Student: The target is a sulfurtransferase from Pseudomonadota: MERYMTRQFNIDGKVIETNEQGFLCNLDDWSEAFAEALAKEEGIKLFVDHWELIGYFREYYEEHQKCPTMHTMVVTLGKGKGDQFHDQKAYEQHIYSLFHTDPVHELCKLAGLPMPPPDT

The starting binder is a nanobody: QVQLQESGGGLVAAGGSLRLSCAASGNISIFKAMGWYRQAPGKERELVASIDSGGSTNYADSVKGRFTISRDNAKNTVYLAMASLKPEDTAVYYCAAAFMRRLGLRPLPTSKLYYWGQGTQVTVSS

Modelled complex:
């Protein structure tokens, strides 16, 4: 019997499976409770700014069938934030501060989307 | 901090009209849509009308032709003009702001993708 490298989350009495990194095995299993549980394991508390980004990723995926790039996220969401951030670089730095690692990779996991291709 | 404050609810006779208002405060630039939901006792909170940042509107079938959603960007206020009211329109009406342009039909009241007002009661007597 081959050993499978999956993780399990108990969400409202249902067992939800991910790969080792936290990407859902079945994208239809996503819920906000799953996102909270995953974030908790990674030591991240989800605040308003995180939920804005998660909502953006889910809507973008519905429209484009792929996750947005870091550049697309910063340009698109950075518009209309001039009262909070001096420029796009300041907003980009804020996004990096919300996560321990690569924000696009983490947001695809938290939004229950497929793993994005690695940057090369 | 975003706050949503509804007003304009009350008791009205069937066939009457009401205009609900939702004043938004704080940094609302993060929201892609605003709208109105309603919840009758023992029922799920359901979408009534929405308006997105581009001005596109959507209505539940049960209110089409009777309700009109509009927005005053200068006042950060969204309105719901309700006409030809029926007893089945009786509910608590909630203003919502969301991070996506297409609002869900029946989101959980605890959803983190939405900000909610406190609600305003609309009661339509027969």
């Amino acid at each position: 019997m081959e050993r499978y490298m999956t993780r399990q989350f108990n969400i409202d009495g249902k067992v939800i499976e991910t790969n080792e990194q936290g990407f859902l095995c079945n994208l239809d299993d996503w819920s906000e409770a799953f996102a909270e549980a995953l974030a908790k394991e990674e030591g991240i508390k989800l605040f308003v700014d995180h939920w804005e980004l998660i909502g953006y990723f889910r809507e973008y995926y519905e429209e484009h069938q792929k996750c947005p790039t870091m550049h697309t996220m910063v340009v698109t969401l950075g518009k209309g934030k001039g009262d909070q951030f001096h420029d796009q670089k300041a907003y980009e730095q804020h996004i990096y501060s919300l996560f321990h690692t690569d924000p696009v990779h983490e947001l695809c996991k938290l939004a229950g989307l497929p793993m994005p291709p690695p940057d090369t | 901090q975003v706050q949503l404050q509804e007003s304009g609810g009350g008791l009205v006779a069937a066939g009457g009209s009401l205009r609900l208002s939702c004043a938004a405060s704080g940094n609302i630039s993060i929201f892609k849509a605003m709208g109105w939901y309603r919840q009758a006792p023992g029922k799920e909170r359901e979408l009534v009308a929405s308006i997105d940042s581009g001005g596109s509107t959507n209505y539940a079938d049960s209110v089409k032709g009777r309700f009109t959603i509009s927005r005053d960007n200068a006042k950060n206020t969204v309105y719901l003009a309700m006409a030809s009211l029926k007893p089945e329109d009786t509910a608590v009406y909630y203003c919502a702001a969301a991070f996506m342009r297409r609002l869900g039909l029946r989101p959980l009241p605890t959803s983190k993708l939405y900000y909610w007002g406190q609600g305003t009661q609309v009661t339509v007597s027969s």

How does it sit?

Tutor: It lies against a largely helical, acidic surface. Numbering each chain sequentially, with no antibody scheme, CDR1 reaches target E52 and G80, while CDR3 covers target V48, W51 and E52 and hydrogen-bonds to E32 and E59. All structures and binding changes here are computed, with no measurement behind them.

Student: Binder S29 hydrogen-bonds to the target's G80 backbone, I30 rests against target E52, and L108 has no steady partner. What does S29→F/I30→R/L108→N do to the interaction?

Tutor: It is predicted to tighten it greatly, and this mutant becomes the working design. R30 forms salt bridges with target D49 and E52, despite the positive K81 nearby, and binder F99 gains target V48. F29 and N108 make no steady contact. Charge pairing may help, but no replacement is isolated.

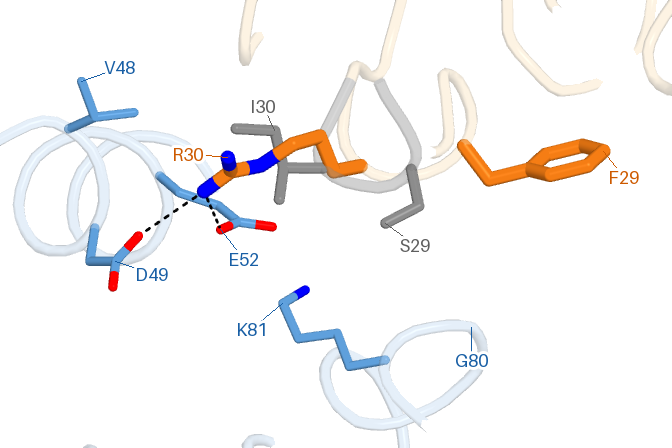
I30→R and S29→F near target D49, E52, G80 and K81, with old side chains gray, new ones orange and target residues blue. Each close-up shows one of several predicted models, with close polar atoms joined by dashes; the text follows the consensus of the predictions, so the two can differ.

Student: Binder S111 hydrogen-bonds to target E32, and L113 lies against E32 and W51. Would S111→Y/L113→E lose grip?

Tutor: Yes, its predicted grip loosens sharply, and no reliable pose emerges. Glutamate beside target E32 may be repelled, though the bulky tyrosine could also matter.

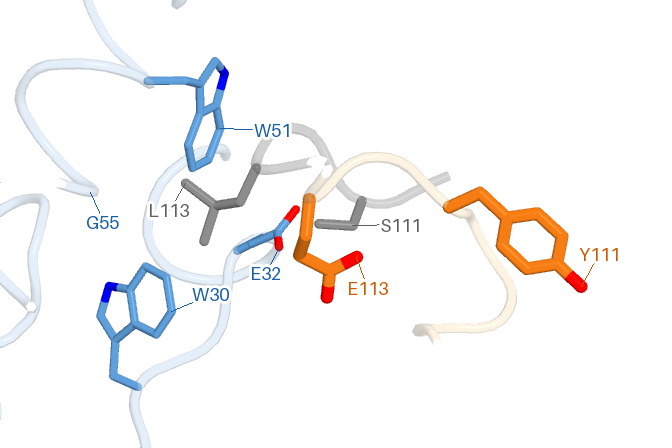
L113→E and S111→Y laid onto the earlier pose, near target E32 and W51.

Student: Binder R30 pairs with target D49 and E52, and R101 touches and backbone-bonds to target E59. Is R30→N/R101→K tolerated without loss of affinity?

Tutor: Yes, predicted affinity even improves, and both are kept. N30 hydrogen-bonds to target E52 and the L77 backbone, while K101 only grazes E59. Binder I28 gains backbone bonds to target K81 and Q84, and binder F29 meets V48. A shorter polar residue may let CDR1 settle closer.

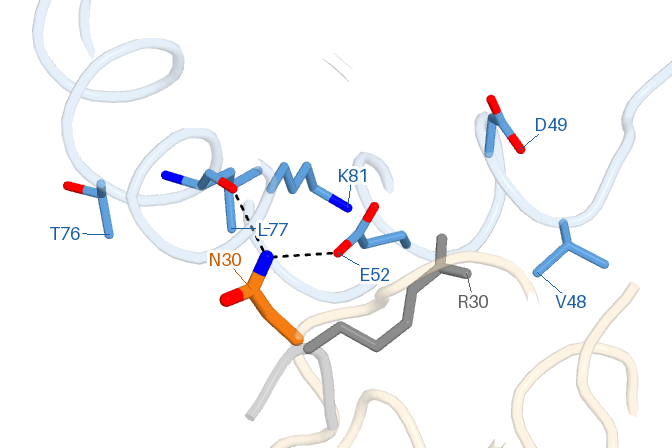
R30→N near target D49, E52, L77 and K81.

Student: Binder F99 sits against target V48, W51 and E52. Does F99→I improve complementarity?

Tutor: No, modelled binding is far worse, with no dependable placement. This patch probably suits a flat ring better than a branched chain.

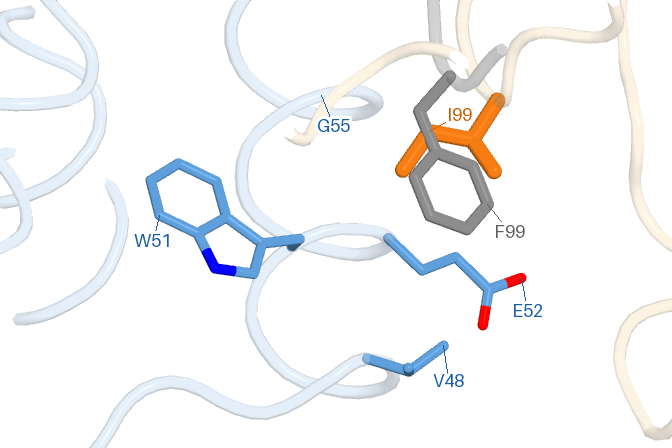
F99→I near target V48, W51 and E52.

Student: With binder F99 on that patch and S111 bonded to target E32, is F99→K/S111→N enhancing, neutral or detrimental?

Tutor: Strongly detrimental in the prediction, and the pose is uncertain. Losing the ring again could suffice, leaving the effect of N111 unknown.

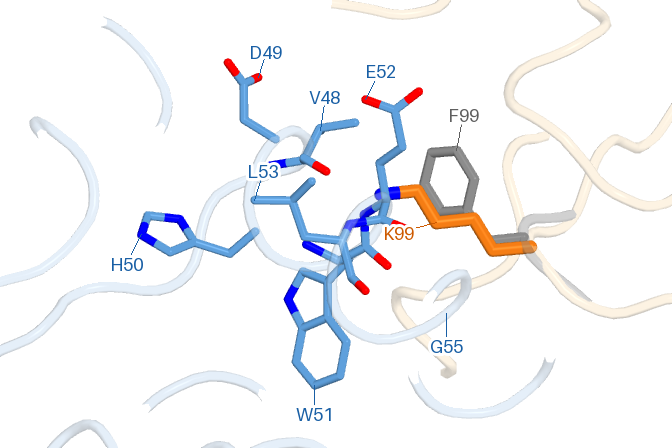
F99→K laid onto the earlier pose, near target V48, W51 and E52.

Student: Binder K112 leans on target W51 and backbone-bonds to E32. What does K112→R do?

Tutor: It loosens the computed interaction, so lysine stays. Arginine keeps both contacts, adding a salt bridge to target E36 and a hydrogen bond to the L46 backbone. The contacts don't explain the loss.

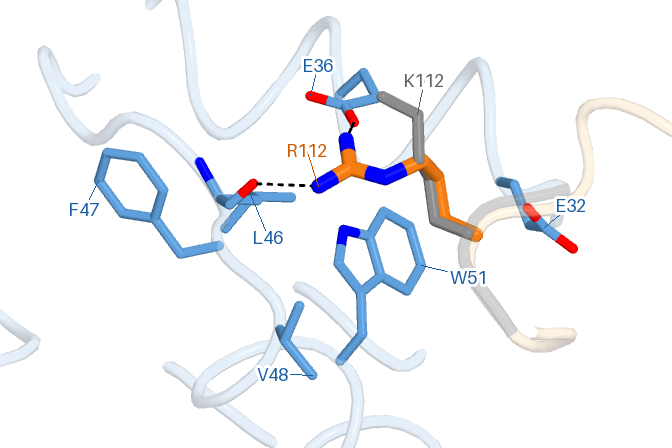
K112→R near target E32, E36, L46 and W51.

Student: Binder M100 has no steady target contact. Would M100→I lose grip?

Tutor: No, its grip is expected to tighten, and it joins the working design. I100 only brushes target E59, but binder I28 and N30 now nestle against target K81 and G80. The benefit may be indirect, through loop shape.

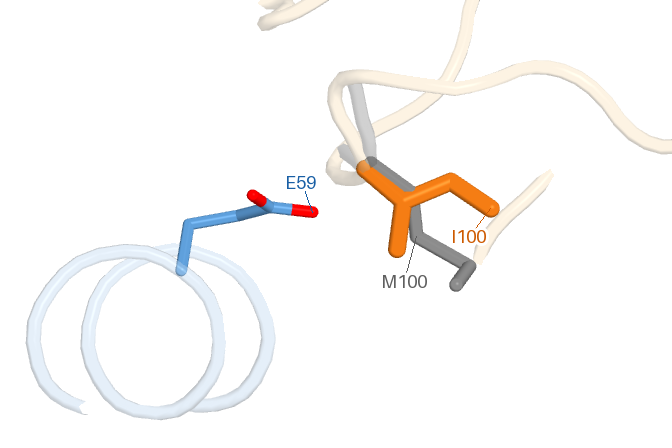
M100→I near target E59.

Student: Binder N30 bonds to target E52 and L77, and T110 grazes target E32. Is N30→I/T110→N tolerated?

Tutor: No, much predicted affinity is lost. N110 still grazes E32, but I30 loses the hydrogen bonds, and binder I28 and V2 leave target K81 and V48. CDR1 probably misses its polar anchor.

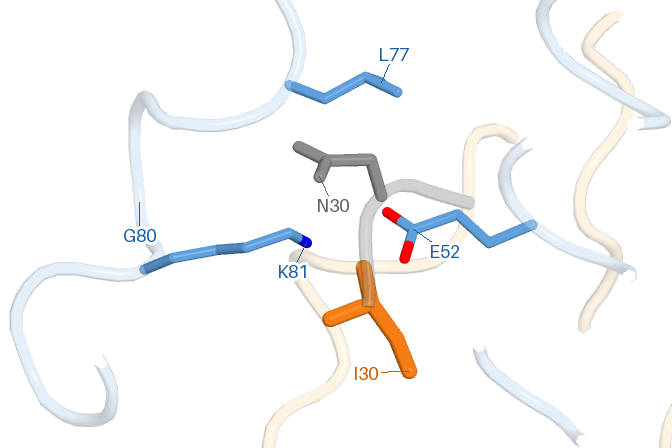
N30→I near target E52, L77, G80 and K81.

Student: At that same hydrogen-bonding asparagine, does N30→D improve complementarity?

Tutor: No, predicted binding worsens. D30 keeps its backbone bond to target E52 and still touches L77, but the side-chain bonds vanish. Aspartate lacks the amide's hydrogen donor, and its charge likely suits E52 poorly.

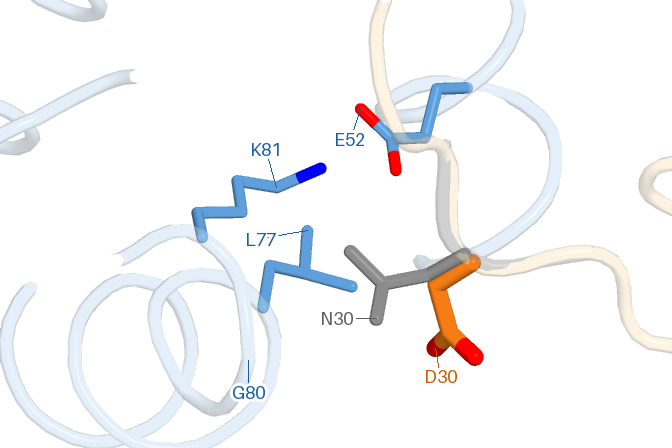
N30→D near target E52 and L77.

Student: Binder N27 skims target Q84, F29 now lies on target V48, D49 and E52, and S111 bonds to target E32. How would you classify N27→Y/F29→Y/S111→K?

Tutor: Highly detrimental, as computed. Y27 meets target Q84 and F85, and Y29 adds a hydrogen bond to D49, but K111 touches E32 without bonding. CDR1 also loses packing against target G80 and K81. Those losses may outweigh the gains.

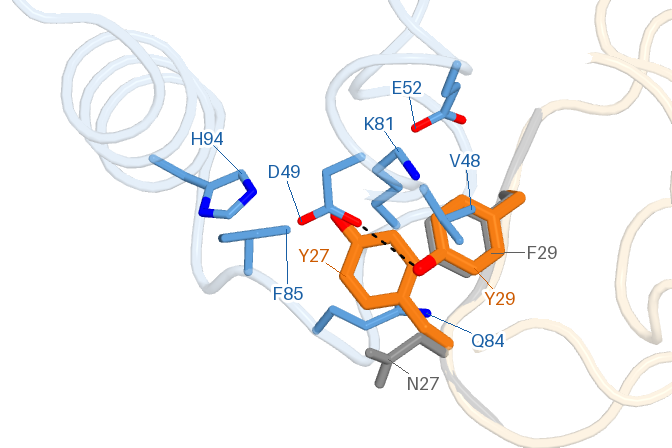
F29→Y and N27→Y near target D49, Q84 and F85.

Student: Binder F99 and L113 both touch target W51. What does F99→W/L113→W do?

Tutor: It greatly loosens the modelled interaction, leaving no trustworthy pose. Two large rings may crowd this patch.

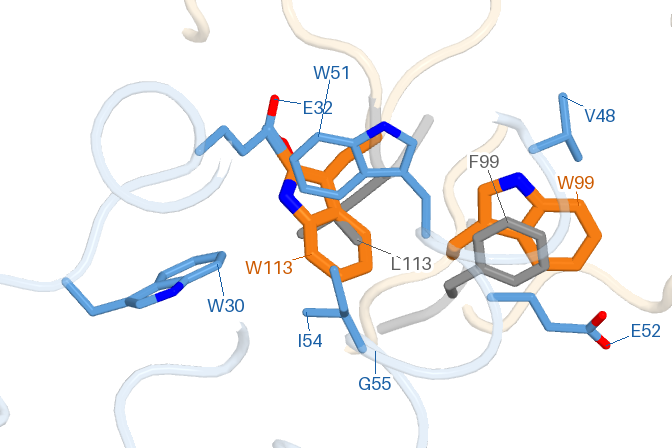
L113→W and F99→W near target E32, V48, W51 and E52.

Student: Binder K32 rests on target E59, while binder S111 and L113 hold target E32. Would K32→L/S111→G/L113→R lose grip?

Tutor: Yes, it is predicted to loosen severely. Without a reliable structure, the blame cannot be divided.

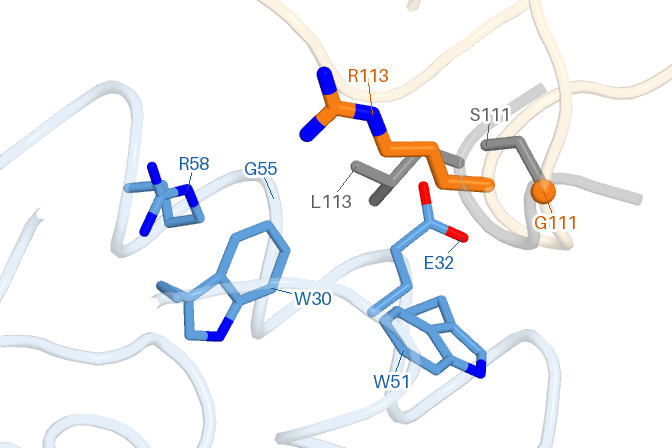
L113→R and S111→G laid onto the earlier pose, near target E32, W51 and R58.

Student: Binder F29 and Y115 both contact target V48. Is F29→S/Y115→S tolerated?

Tutor: No, computed affinity falls steeply. S29 shifts to target G80 and S115 has no steady partner. New salt bridges to target E36 and E62 apparently cannot replace the aromatic cover over V48.

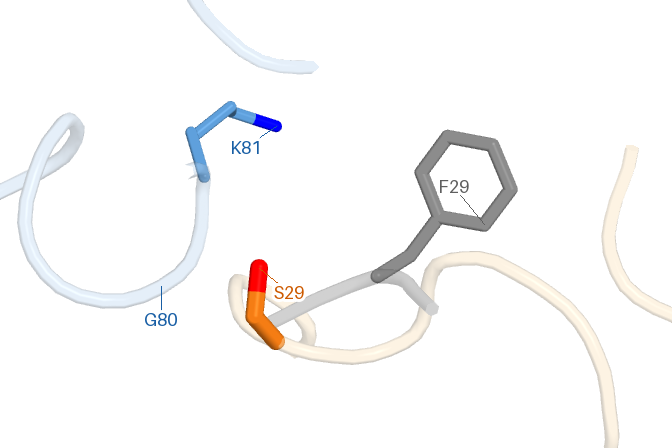
F29→S near target G80 and K81, with the old binder laid onto the new pose.

Student: Binder N30 bonds to target E52 and L77, and F99 covers target V48, W51 and E52. Does N30→A/F99→I improve complementarity?

Tutor: No, predicted binding worsens greatly. A30 loses contact, and I99 keeps W51 and E52 but misses V48. Both losses plausibly contribute.

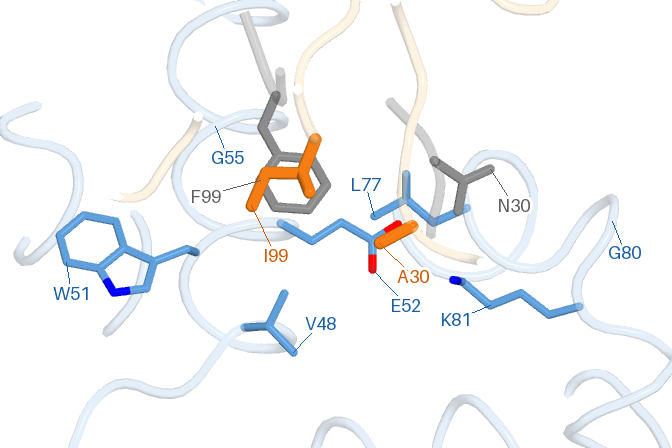
F99→I and N30→A near target V48, W51, E52 and L77.

Student: Binder F29 spans target V48, D49 and E52, and S111 bonds to target E32. How would you classify F29→T/S111→G?

Tutor: Very detrimental, by prediction. T29 hydrogen-bonds to target E52 and K81, but binder I28 loses its bonds to K81 and Q84, and G111 hardly reaches E32. A rearranged CDR1 and the missing hydroxyl may both cost.

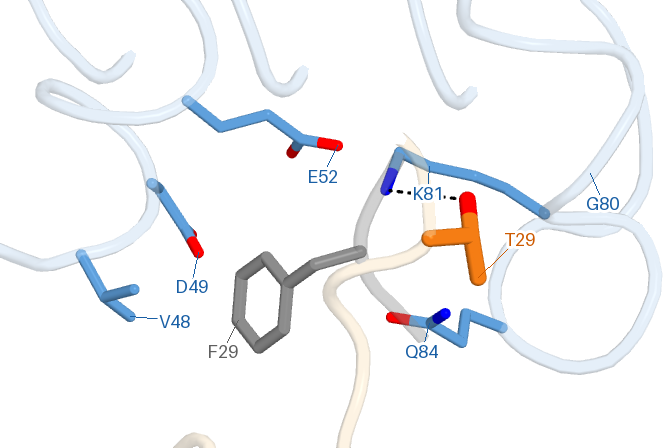
F29→T near target V48, E52, K81 and Q84.

Student: Binder L113 lies against target E32 and W51. What does L113→I do?

Tutor: It loosens the predicted interaction sharply. I113 keeps both partners, yet CDR1 loses packing against target G80 and K81. Different branching might tilt the binder, though the local contacts don't explain so large a drop.

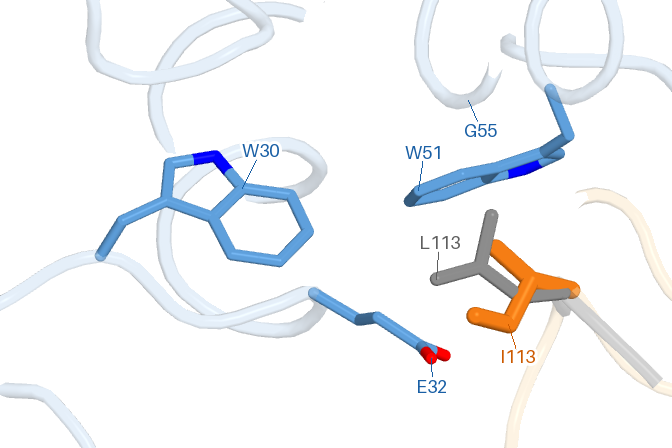
L113→I near target E32 and W51.

Student: Which design comes out best?

Tutor: The working design carrying S29→F/I30→N/M100→I/R101→K/L108→N, predicted to bind far better than the start, with a confidently modelled interface: QVQLQESGGGLVAAGGSLRLSCAASGNIFNFKAMGWYRQAPGKERELVASIDSGGSTNYADSVKGRFTISRDNAKNTVYLAMASLKPEDTAVYYCAAAFIKRLGLRPNPTSKLYYWGQGTQVTVSS

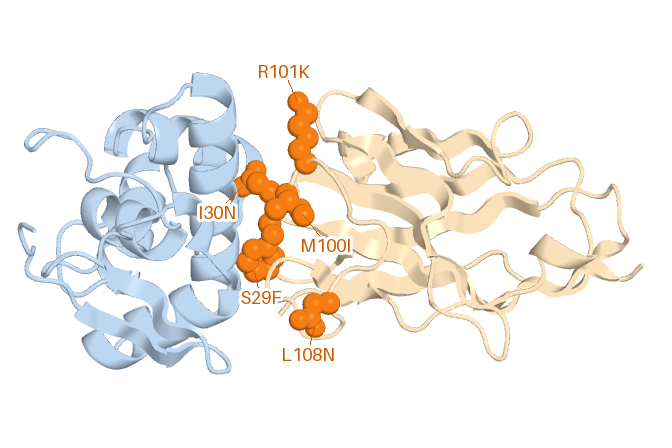
The final complex, with the target pale blue, the binder pale orange and side chains that differ from the start as orange spheres.

Student: What does this target want from a binder?

Tutor: The predictions favor closely fitted hydrophobic cover over target V48 and W51, from binder F99 and L113, probably helped by F29 and Y115. At binder position 30 they prefer a neutral amide that bonds to target E52 and the L77 backbone. They also favor isoleucine at 100 and lysine at 112. Serine at 111 seems to suit target E32, although it is never replaced alone.

They argue against removing the ring at 99, changing leucine's shape at 113, or putting an acidic or nonpolar residue at 30. Acidic as this surface is, extra salt bridges do not reliably improve predicted binding.